Target, a cystatin domain-containing protein from Pyroglyphidae: MSKPKQQDDHSKVGPICGGIAPESAEIDPNVREMVKKFQPKVEQKFGRKFQRFEPIKIRTQLVAGTNYFVKCHIGGDDYVHLRIYEPLPCMSKQPELIAIHPEMKKLNDPLDYFE

Starting nanobody, numbered sequentially along its chain: QVQLQESGGGLVQAGGSLRLSCAASGGTSSTYTMAWFRQAPGKAREFAAGINWRLDYTDYEDSVKGRFTISRDNAKNTMYLQMNSLKPEDTAVYYCAAGRRGYRVSFSREEFYDYWGKGTQVTVSS

Backbone model:
């Protein structure tokens, strides 16, 4: 569980149905490894091999499991935004790459919700 | 509301080919994700092929990769499934499905789809 519980209403609950946490540069090693496994699919979408594929920021949303919105550095000034679903361990399912933002991103582009 | 109509099913010999069509009508401009699911006799319905036509991204169940090709004609709002090298195991009712997710590249779960066709039978004889 990576959902931080902020103070009551003034910090926000996040979006009403489970909240999307603020951006964090702190990424658990297990989450980093999970994200890196999707590199081939992201490369397929963009039609190129990346110099690197390094998660540098995430946002999390607690659902039945966790949605991760991830900013990955792929080399130079280029970044990609991903949405990944990690089911609860008890569900005995593998993480799934749900969506890839079609636009090439910059370091300072906000990591926002997308479907 | 979106309506989906499958066609192109039928009886074909093993090794043969069929092309399924899924014509979409109604407010289709935001149904970026479409897929073919299939249900063999006595089995659960399973994913076969999917497309996000906004992203020009496709994916397939492992058992059909290299044999099936999904495509879409945006002008006609019609999705196709070209099925080659058909096997008796491909015998099933094939369903067209459509959903409103913008950048989705995962297609395999039925809850991703808001609209479903009634299905078309494909029978592959040995």
């Amino acid at each position: 569980m990576s959902k931080p519980k902020q103070q009551d209403d003034h910090s926000k609950v996040g979006p009403i149905c489970g909240g999307i946490a603020p951006e964090s540069a702190e990424i658990d090693p297990n989450v980093r490894e999970m994200v890196k496994k999707f590199q081939p699919k992201v490369e397929q979408k963009f039609g190129r091999k990346f110099q690197r594929f390094e998660p540098i920021k995430i946002r999390t949303q607690l659902v039945a499991g966790t949605n991760y919105f991830v900013k990955c550095h792929i080399g130079g000034d280029d970044y990609v935004h991903l949405r990944i679903y990690e089911p609860l361990p008890c569900m005995s399912k593998q993480p799934e790459l749900i969506a890839i933002h079609p636009e090439m991103k910059k370091l300072n582009d906000p990591l926002d919700y997308f479907e | 509301q979106v309506q989906l109509q499958e066609s192109g099913g039928g009886l074909v010999q093993a090794g043969g080919s069929l092309r399924l069509s899924c014509a979409a009508s109604g407010g289709t401009s935001s149904t970026y994700t479409m897929a073919w699911f299939r249900q063999a006799p006595g089995k659960a319905r399973e994913f076969a092929a999917g497309i996000n036509w906004r992203l020009d991204y496709t994916d397939y169940e492992d058992s059909v990769k290299g044999r099936f090709t999904i495509s879409r004609d945006n002008a006609k709002n019609t999705m196709y499934l070209q099925m080659n090298s058909l096997k008796p195991e491909d015998t099933a009712v094939y369903y067209c499905a459509a959903g409103r997710r913008g950048y989705r590249v995962s297609f395999s779960r039925e809850e991703f789809y808001d609209y479903w066709g009634k299905g078309t039978q494909v029978t592959v004889s040995s």

All structures and binding effects described here came from computational predictions of the complex, not from measurements.

## Step 1: Position 103

The first substitution was Y103R, in the nanobody's CDR3. The tyrosine lay against target H101, P102 and F114 and made backbone hydrogen bonds with target I100 and E115.

Predicted binding was weaker, so the starting design remained the baseline. Arginine reached the same three packing partners, and neighboring binder R104 settled against target I98, but the backbone bond to E115 was lost. A flexible, charged chain probably fitted this ring-lined patch less well than an aromatic ring.

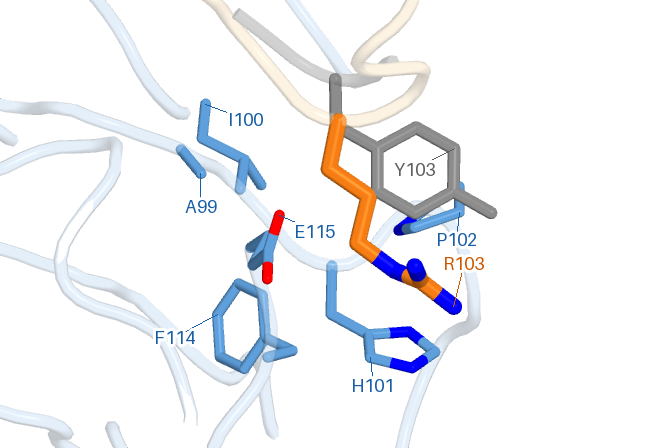
Y103R near target I100, H101, P102, F114 and E115, with the old side chain in gray, the new one in orange and target residues in blue. These views use one predicted model apiece and draw its polar contacts as dashes; the text goes by what most predictions agree on, which may be fewer bonds.

## Step 2: Positions 57 and 108

Y57D + S108R altered two loops. In CDR2, Y57 rested on target K45, while S108 in CDR3 only grazed target E96.

The variant scored far below the baseline and had no reliable placement on the target. Both new charges looked complementary to their neighbors, but aspartate gave up a ring that could cover lysine's hydrocarbon stem, and arginine may have been too bulky. Either could have been responsible.

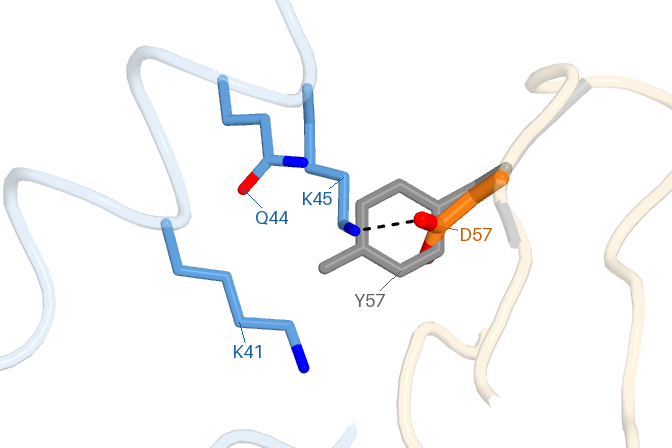
Y57D beside target K41, Q44 and K45.

## Step 3: Positions 102 and 104

G102D + R104M changed two lightly engaged CDR3 residues. G102 brushed target E115, and R104 had marginal contact with target I98, A99 and E115.

Predicted affinity increased, and the pair entered the baseline. D102 formed a backbone hydrogen bond with E115, while M104 stayed peripheral. Binder F112 also came to rest on target I98, and binder R101 sat near the like-charged target R83. Replacing flexible glycine may have steadied the loop, although the two substitutions were not tested separately.

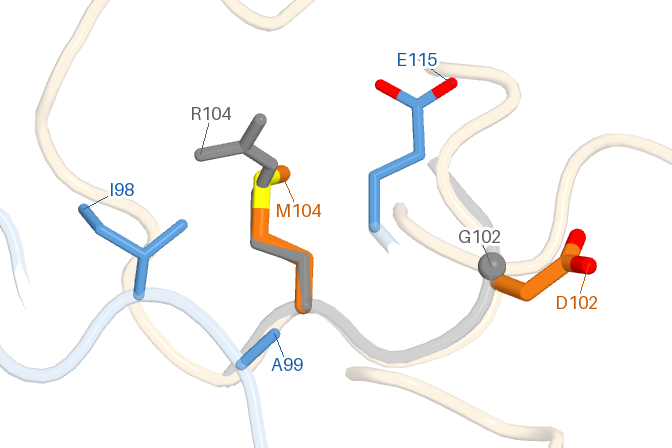
G102D + R104M near target I98, A99 and E115.

## Step 4: Position 109

R109H replaced a CDR3 arginine that leaned on target Y85 and formed a salt bridge with target E96.

The modelled interaction got stronger, making this the new baseline. Histidine gave up both interactions but packed against E96 and hydrogen-bonded to it, while binder Y57 gained contact with target Q44. A compact polar ring may have suited this spot better than a long chain, since exposed salt bridges often contribute little.

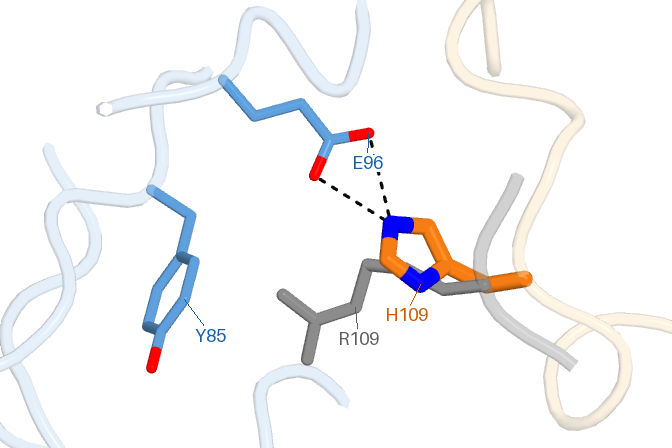
R109H with target Y85 and E96.

## Step 5: Positions 103 and 108

Next came Y103D + S108Y. Y103 still covered target H101, P102 and F114 and bonded to the target backbone, whereas S108 scarcely reached target E96.

Predicted affinity decreased sharply, and no dependable binding arrangement emerged. Aspartate removed the ring and put a negative charge near target E115, a plausible cause, though the larger residue at 108 may also have interfered.

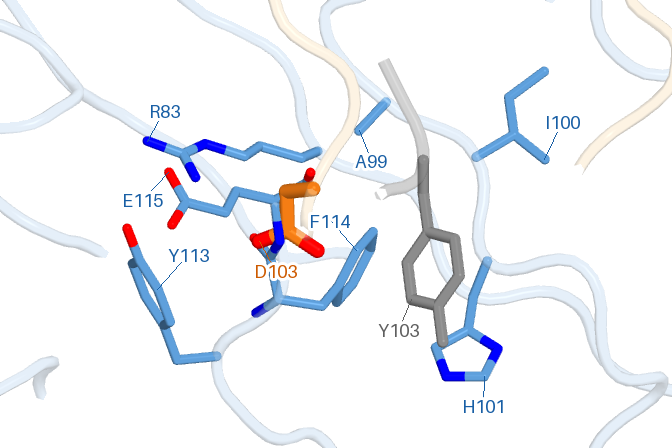
Y103D laid onto the earlier design's pose, near target I100, H101, F114 and E115.

## Step 6: Positions 105 and 106

V105T + S106G changed the stretch of CDR3 running along a target strand. V105 nestled against target L97, A99 and I100 and made a backbone hydrogen bond with I98. S106 contacted target E96 and I98 and hydrogen-bonded to E96.

This pair was expected to hurt severely, and the complex could not be modelled with confidence. Threonine brought a hydroxyl into a hydrophobic site, while glycine removed one that had a partner and loosened the backbone. Either change might have disrupted pairing with the strand.

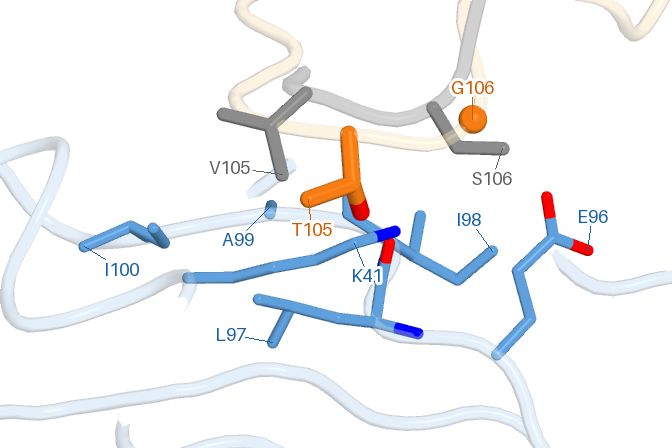
V105T + S106G laid onto the earlier design's pose, along target E96 to I100.

## Step 7: Positions 57 and 112

Y57S + F112Q exchanged two aromatic residues for polar ones. Y57 lay on target Q44 and K45, while F112 in CDR3 had no persistent target contact in this baseline.

Predicted binding was much weaker, with the nanobody's position uncertain. Serine was probably too short to replace the tyrosine's packing. F112 may also have supported the shape of CDR3, so the loss could not be assigned to position 57 alone.

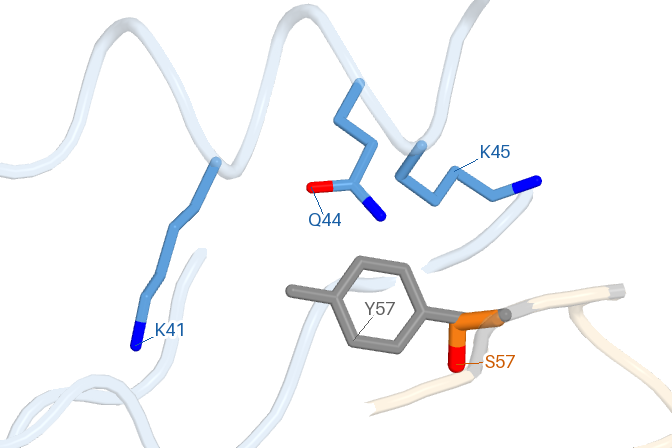
Y57S laid onto the earlier design's pose, beside target K41, Q44 and K45.

## Step 8: Position 103

Y103W enlarged the ring that sat against target H101, P102 and F114.

The variant scored below the baseline. Tryptophan kept the backbone bonds to target I100 and E115 and still packed on P102 and F114, but traded contact with H101 for contact with E115. Aromatic character alone was apparently insufficient, and the site seemed to prefer a smaller ring.

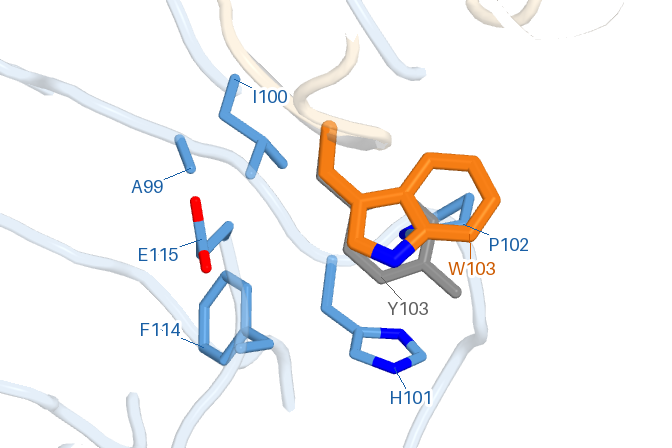
Y103W among target H101, P102, F114 and E115.

## Step 9: Positions 106 and 112

In S106F + F112Y, the serine being replaced touched target E96 and I98 and hydrogen-bonded to E96. F112 had no lasting target contact.

The modelled interaction got weaker. F106 packed on both residues and made a backbone bond with I98, but could not supply the hydrogen bond to E96. Binder H109 also stopped packing on E96, and Y112 only skimmed E96 and I98. Disturbed contacts around the glutamate were a likely cost, though neither substitution was isolated.

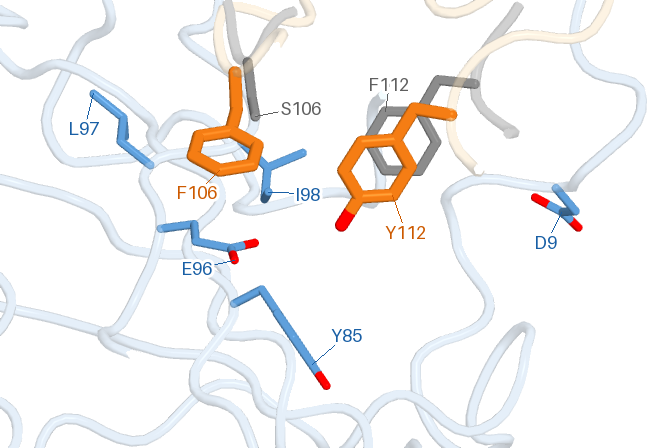
S106F + F112Y near target E96, L97 and I98.

## Step 10: Positions 57 and 105

Y57N + V105I replaced the tyrosine lying on target Q44 and K45 and the valine set against target L97, A99 and I100.

A large decrease in predicted affinity followed. N57 hardly reached K45. I105 retained L97, I100 and the backbone bond to target I98, but no longer packed on A99. Losing the ring and crowding the valine's site could both have contributed.

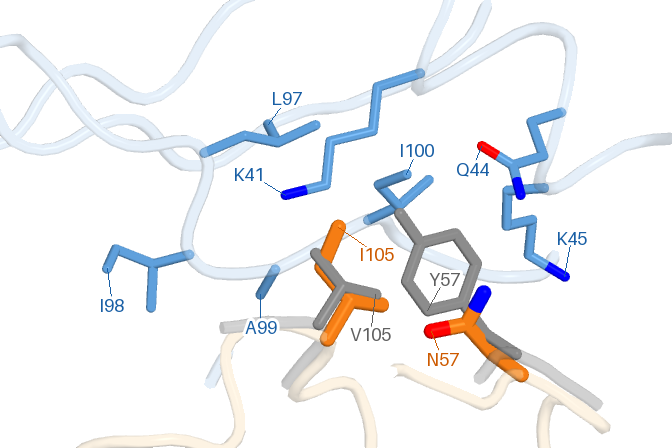
Y57N + V105I with target Q44, K45 and L97 to I100.

## Step 11: Positions 105 and 112

V105M + F112Y again changed the valine contacting target L97, A99 and I100, together with a phenylalanine that lacked a regular target partner.

The design scored far below the baseline and yielded no trustworthy pose. Methionine is hydrophobic, but longer and more flexible than valine, whose branched shape favors an extended backbone. Together with the threonine and isoleucine variants, this suggested a need for both small size and nonpolar character, although each carried a second substitution.

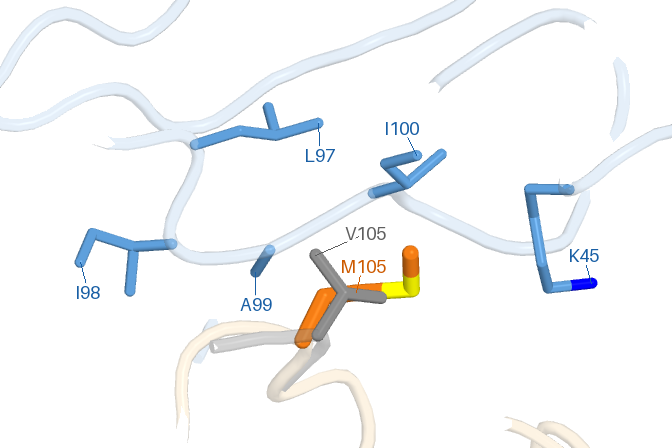
V105M beside target L97, I98, A99 and I100.

## Step 12: Positions 55 and 114

L55I + D114N made two conservative changes. L55 in CDR2 packed against target K45 and P102, and the binder's D114 in CDR3 had no consistent target contact.

Predicted binding was stronger, and both were carried forward. I55 kept the packing and added a backbone hydrogen bond to K45, although binder Y57 lost contact with target Q44. N114 remained unengaged. The different branching at 55 may have seated CDR2 better, but an indirect effect of removing the charge at 114 was also possible.

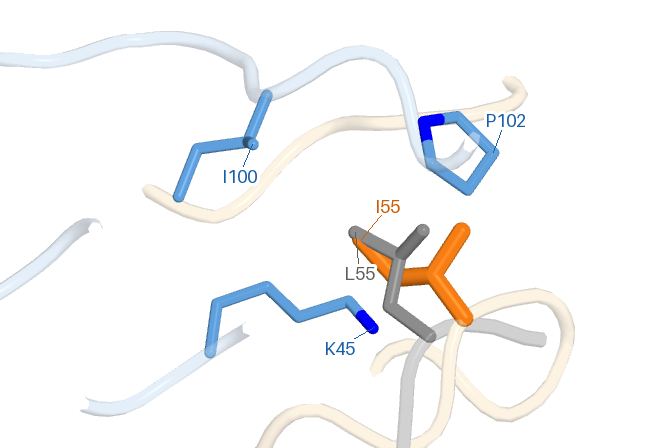
L55I with target K45, I100 and P102.

## Step 13: Positions 103 and 104

Y103F + M104N removed the hydroxyl from the ring contacting target H101, P102 and F114. It also replaced a methionine whose backbone, in this baseline, bonded to target E115.

The pair was expected to help and joined the baseline. F103 preserved the tyrosine's packing and its backbone bonds to target I100 and E115, so the hydroxyl appeared dispensable. N104 lost its bond and only brushed target I98, A99 and E115. These contacts did not explain the gain.

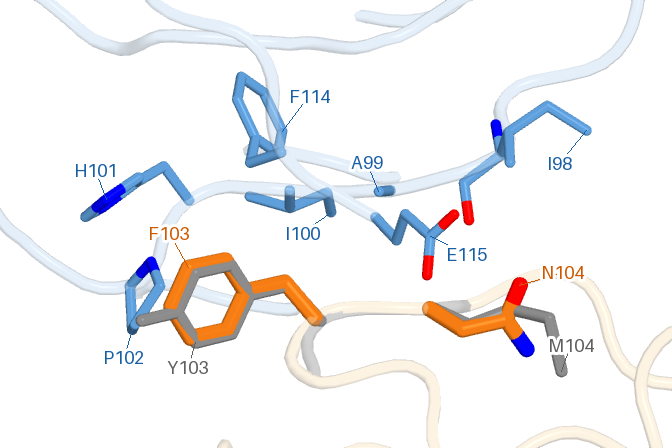
Y103F + M104N near target I98 to P102, F114 and E115.

## Step 14: Positions 101 and 102

R101T + D102V changed two binder residues engaging the target's last residue, E115. R101 packed against it and formed a salt bridge, despite lying near target R83, and D102 made a backbone bond with it.

The modelled interaction got much weaker. T101 had no sustained contact and V102 barely reached E115, while binder T58 gained a backbone hydrogen bond to target Q44. Releasing E115 probably outweighed both that gain and any relief of repulsion from R83.

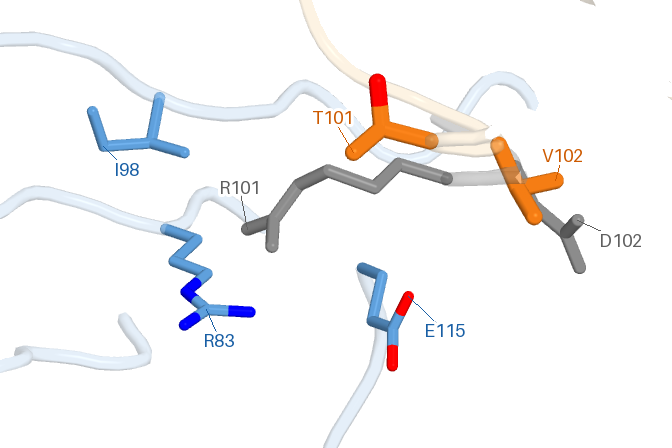
R101T + D102V near target R83, I98 and E115.

## Step 15: Positions 55 and 108

I55Y + S108A replaced the isoleucine that bonded to target K45 and packed on K45 and P102, along with the serine at the fringe of target E96.

Predicted affinity fell steeply. Y55 kept P102 and hydrogen-bonded to the backbone of target I100, but lost K45, and A108 made no stable contact. The ring may have been too large to sit between K45 and P102, though the alanine could have shared the blame.

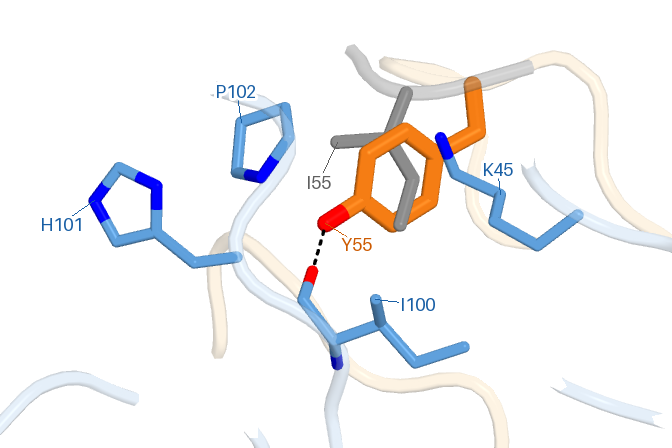
Y55 from the I55Y substitution, near target K45, I100, H101 and P102.

## Step 16: Positions 101 and 103

R101W + F103I removed the binder's salt bridge to target E115 and the ring lying on target H101, P102 and F114.

This variant scored far below the baseline, without a credible docked structure. Tryptophan offered no positive charge, and isoleucine lacked a flat face, so two neighboring anchors were probably compromised together.

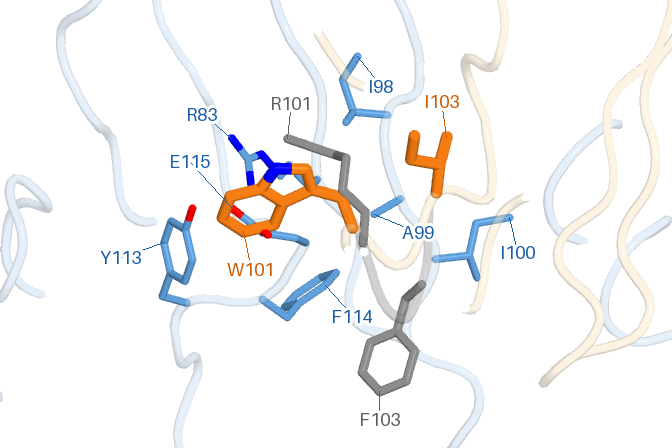
R101W + F103I laid onto the earlier design's pose, near target R83, I100, H101, F114 and E115.

## Step 17: Positions 101 and 106

R101E + S106R reversed the charge paired with target E115 and replaced a serine that now both packed on and hydrogen-bonded to target E96 and I98.

Predicted binding was far weaker, and the pose was unresolved. Glutamate would be expected to repel E115, while arginine, despite complementing E96 in charge, may have crowded the strand.

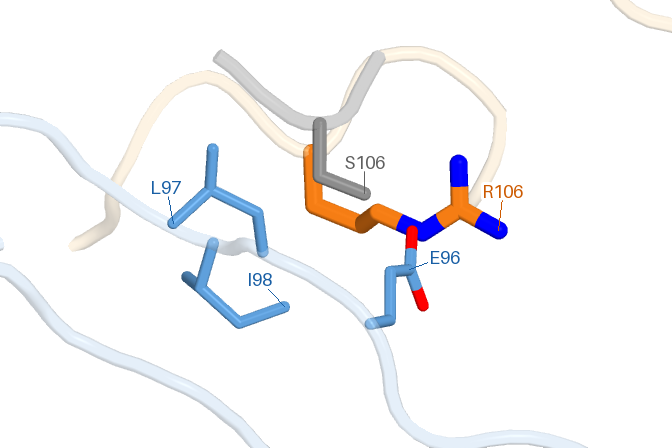
S106R laid onto the earlier design's pose, beside target E96, L97 and I98.

## The resulting design

The best design was the baseline from step 13, carrying L55I + G102D + Y103F + R104N + R109H + D114N. It scored far above the starting nanobody and had a confidently predicted interface.

Final sequence: QVQLQESGGGLVQAGGSLRLSCAASGGTSSTYTMAWFRQAPGKAREFAAGINWRIDYTDYEDSVKGRFTISRDNAKNTMYLQMNSLKPEDTAVYYCAAGRRDFNVSFSHEEFYNYWGKGTQVTVSS

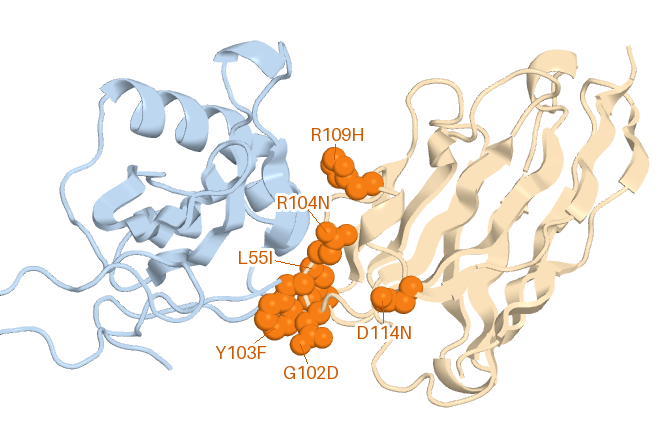
The final complex, with the target in pale blue, the binder in pale orange and side chains that differ from the start as orange spheres.

## What this target wants

The predictions favored a CDR3 that hydrogen-bonded through its backbone to target I98, I100 and E115, with closely fitting side chains. Binder position 103 did best with a single aromatic ring against target H101, P102 and F114, and position 105 with valine against target L97, A99 and I100. Target E96 was best served by compact hydrogen-bonding residues, binder S106 and H109. Target E115 favored a positive charge at binder 101, next to the backbone bond from D102.

In CDR2, the preferred arrangement placed a branched aliphatic residue at 55 against target K45 and P102, and tyrosine at 57 on K45. Binder D59 formed a salt bridge with target K41 but was never varied.

The predictions argued against charge or extra bulk at binder 103, polar or longer residues at 105, large residues at 55 or 106, and removal of the ring at 57 or the charge at 101. Every variant altering S108 or F112 also scored lower, despite their slight contacts. Only the preferences at 103 and 109 had support from single substitutions, and the rest were inferred from pairs.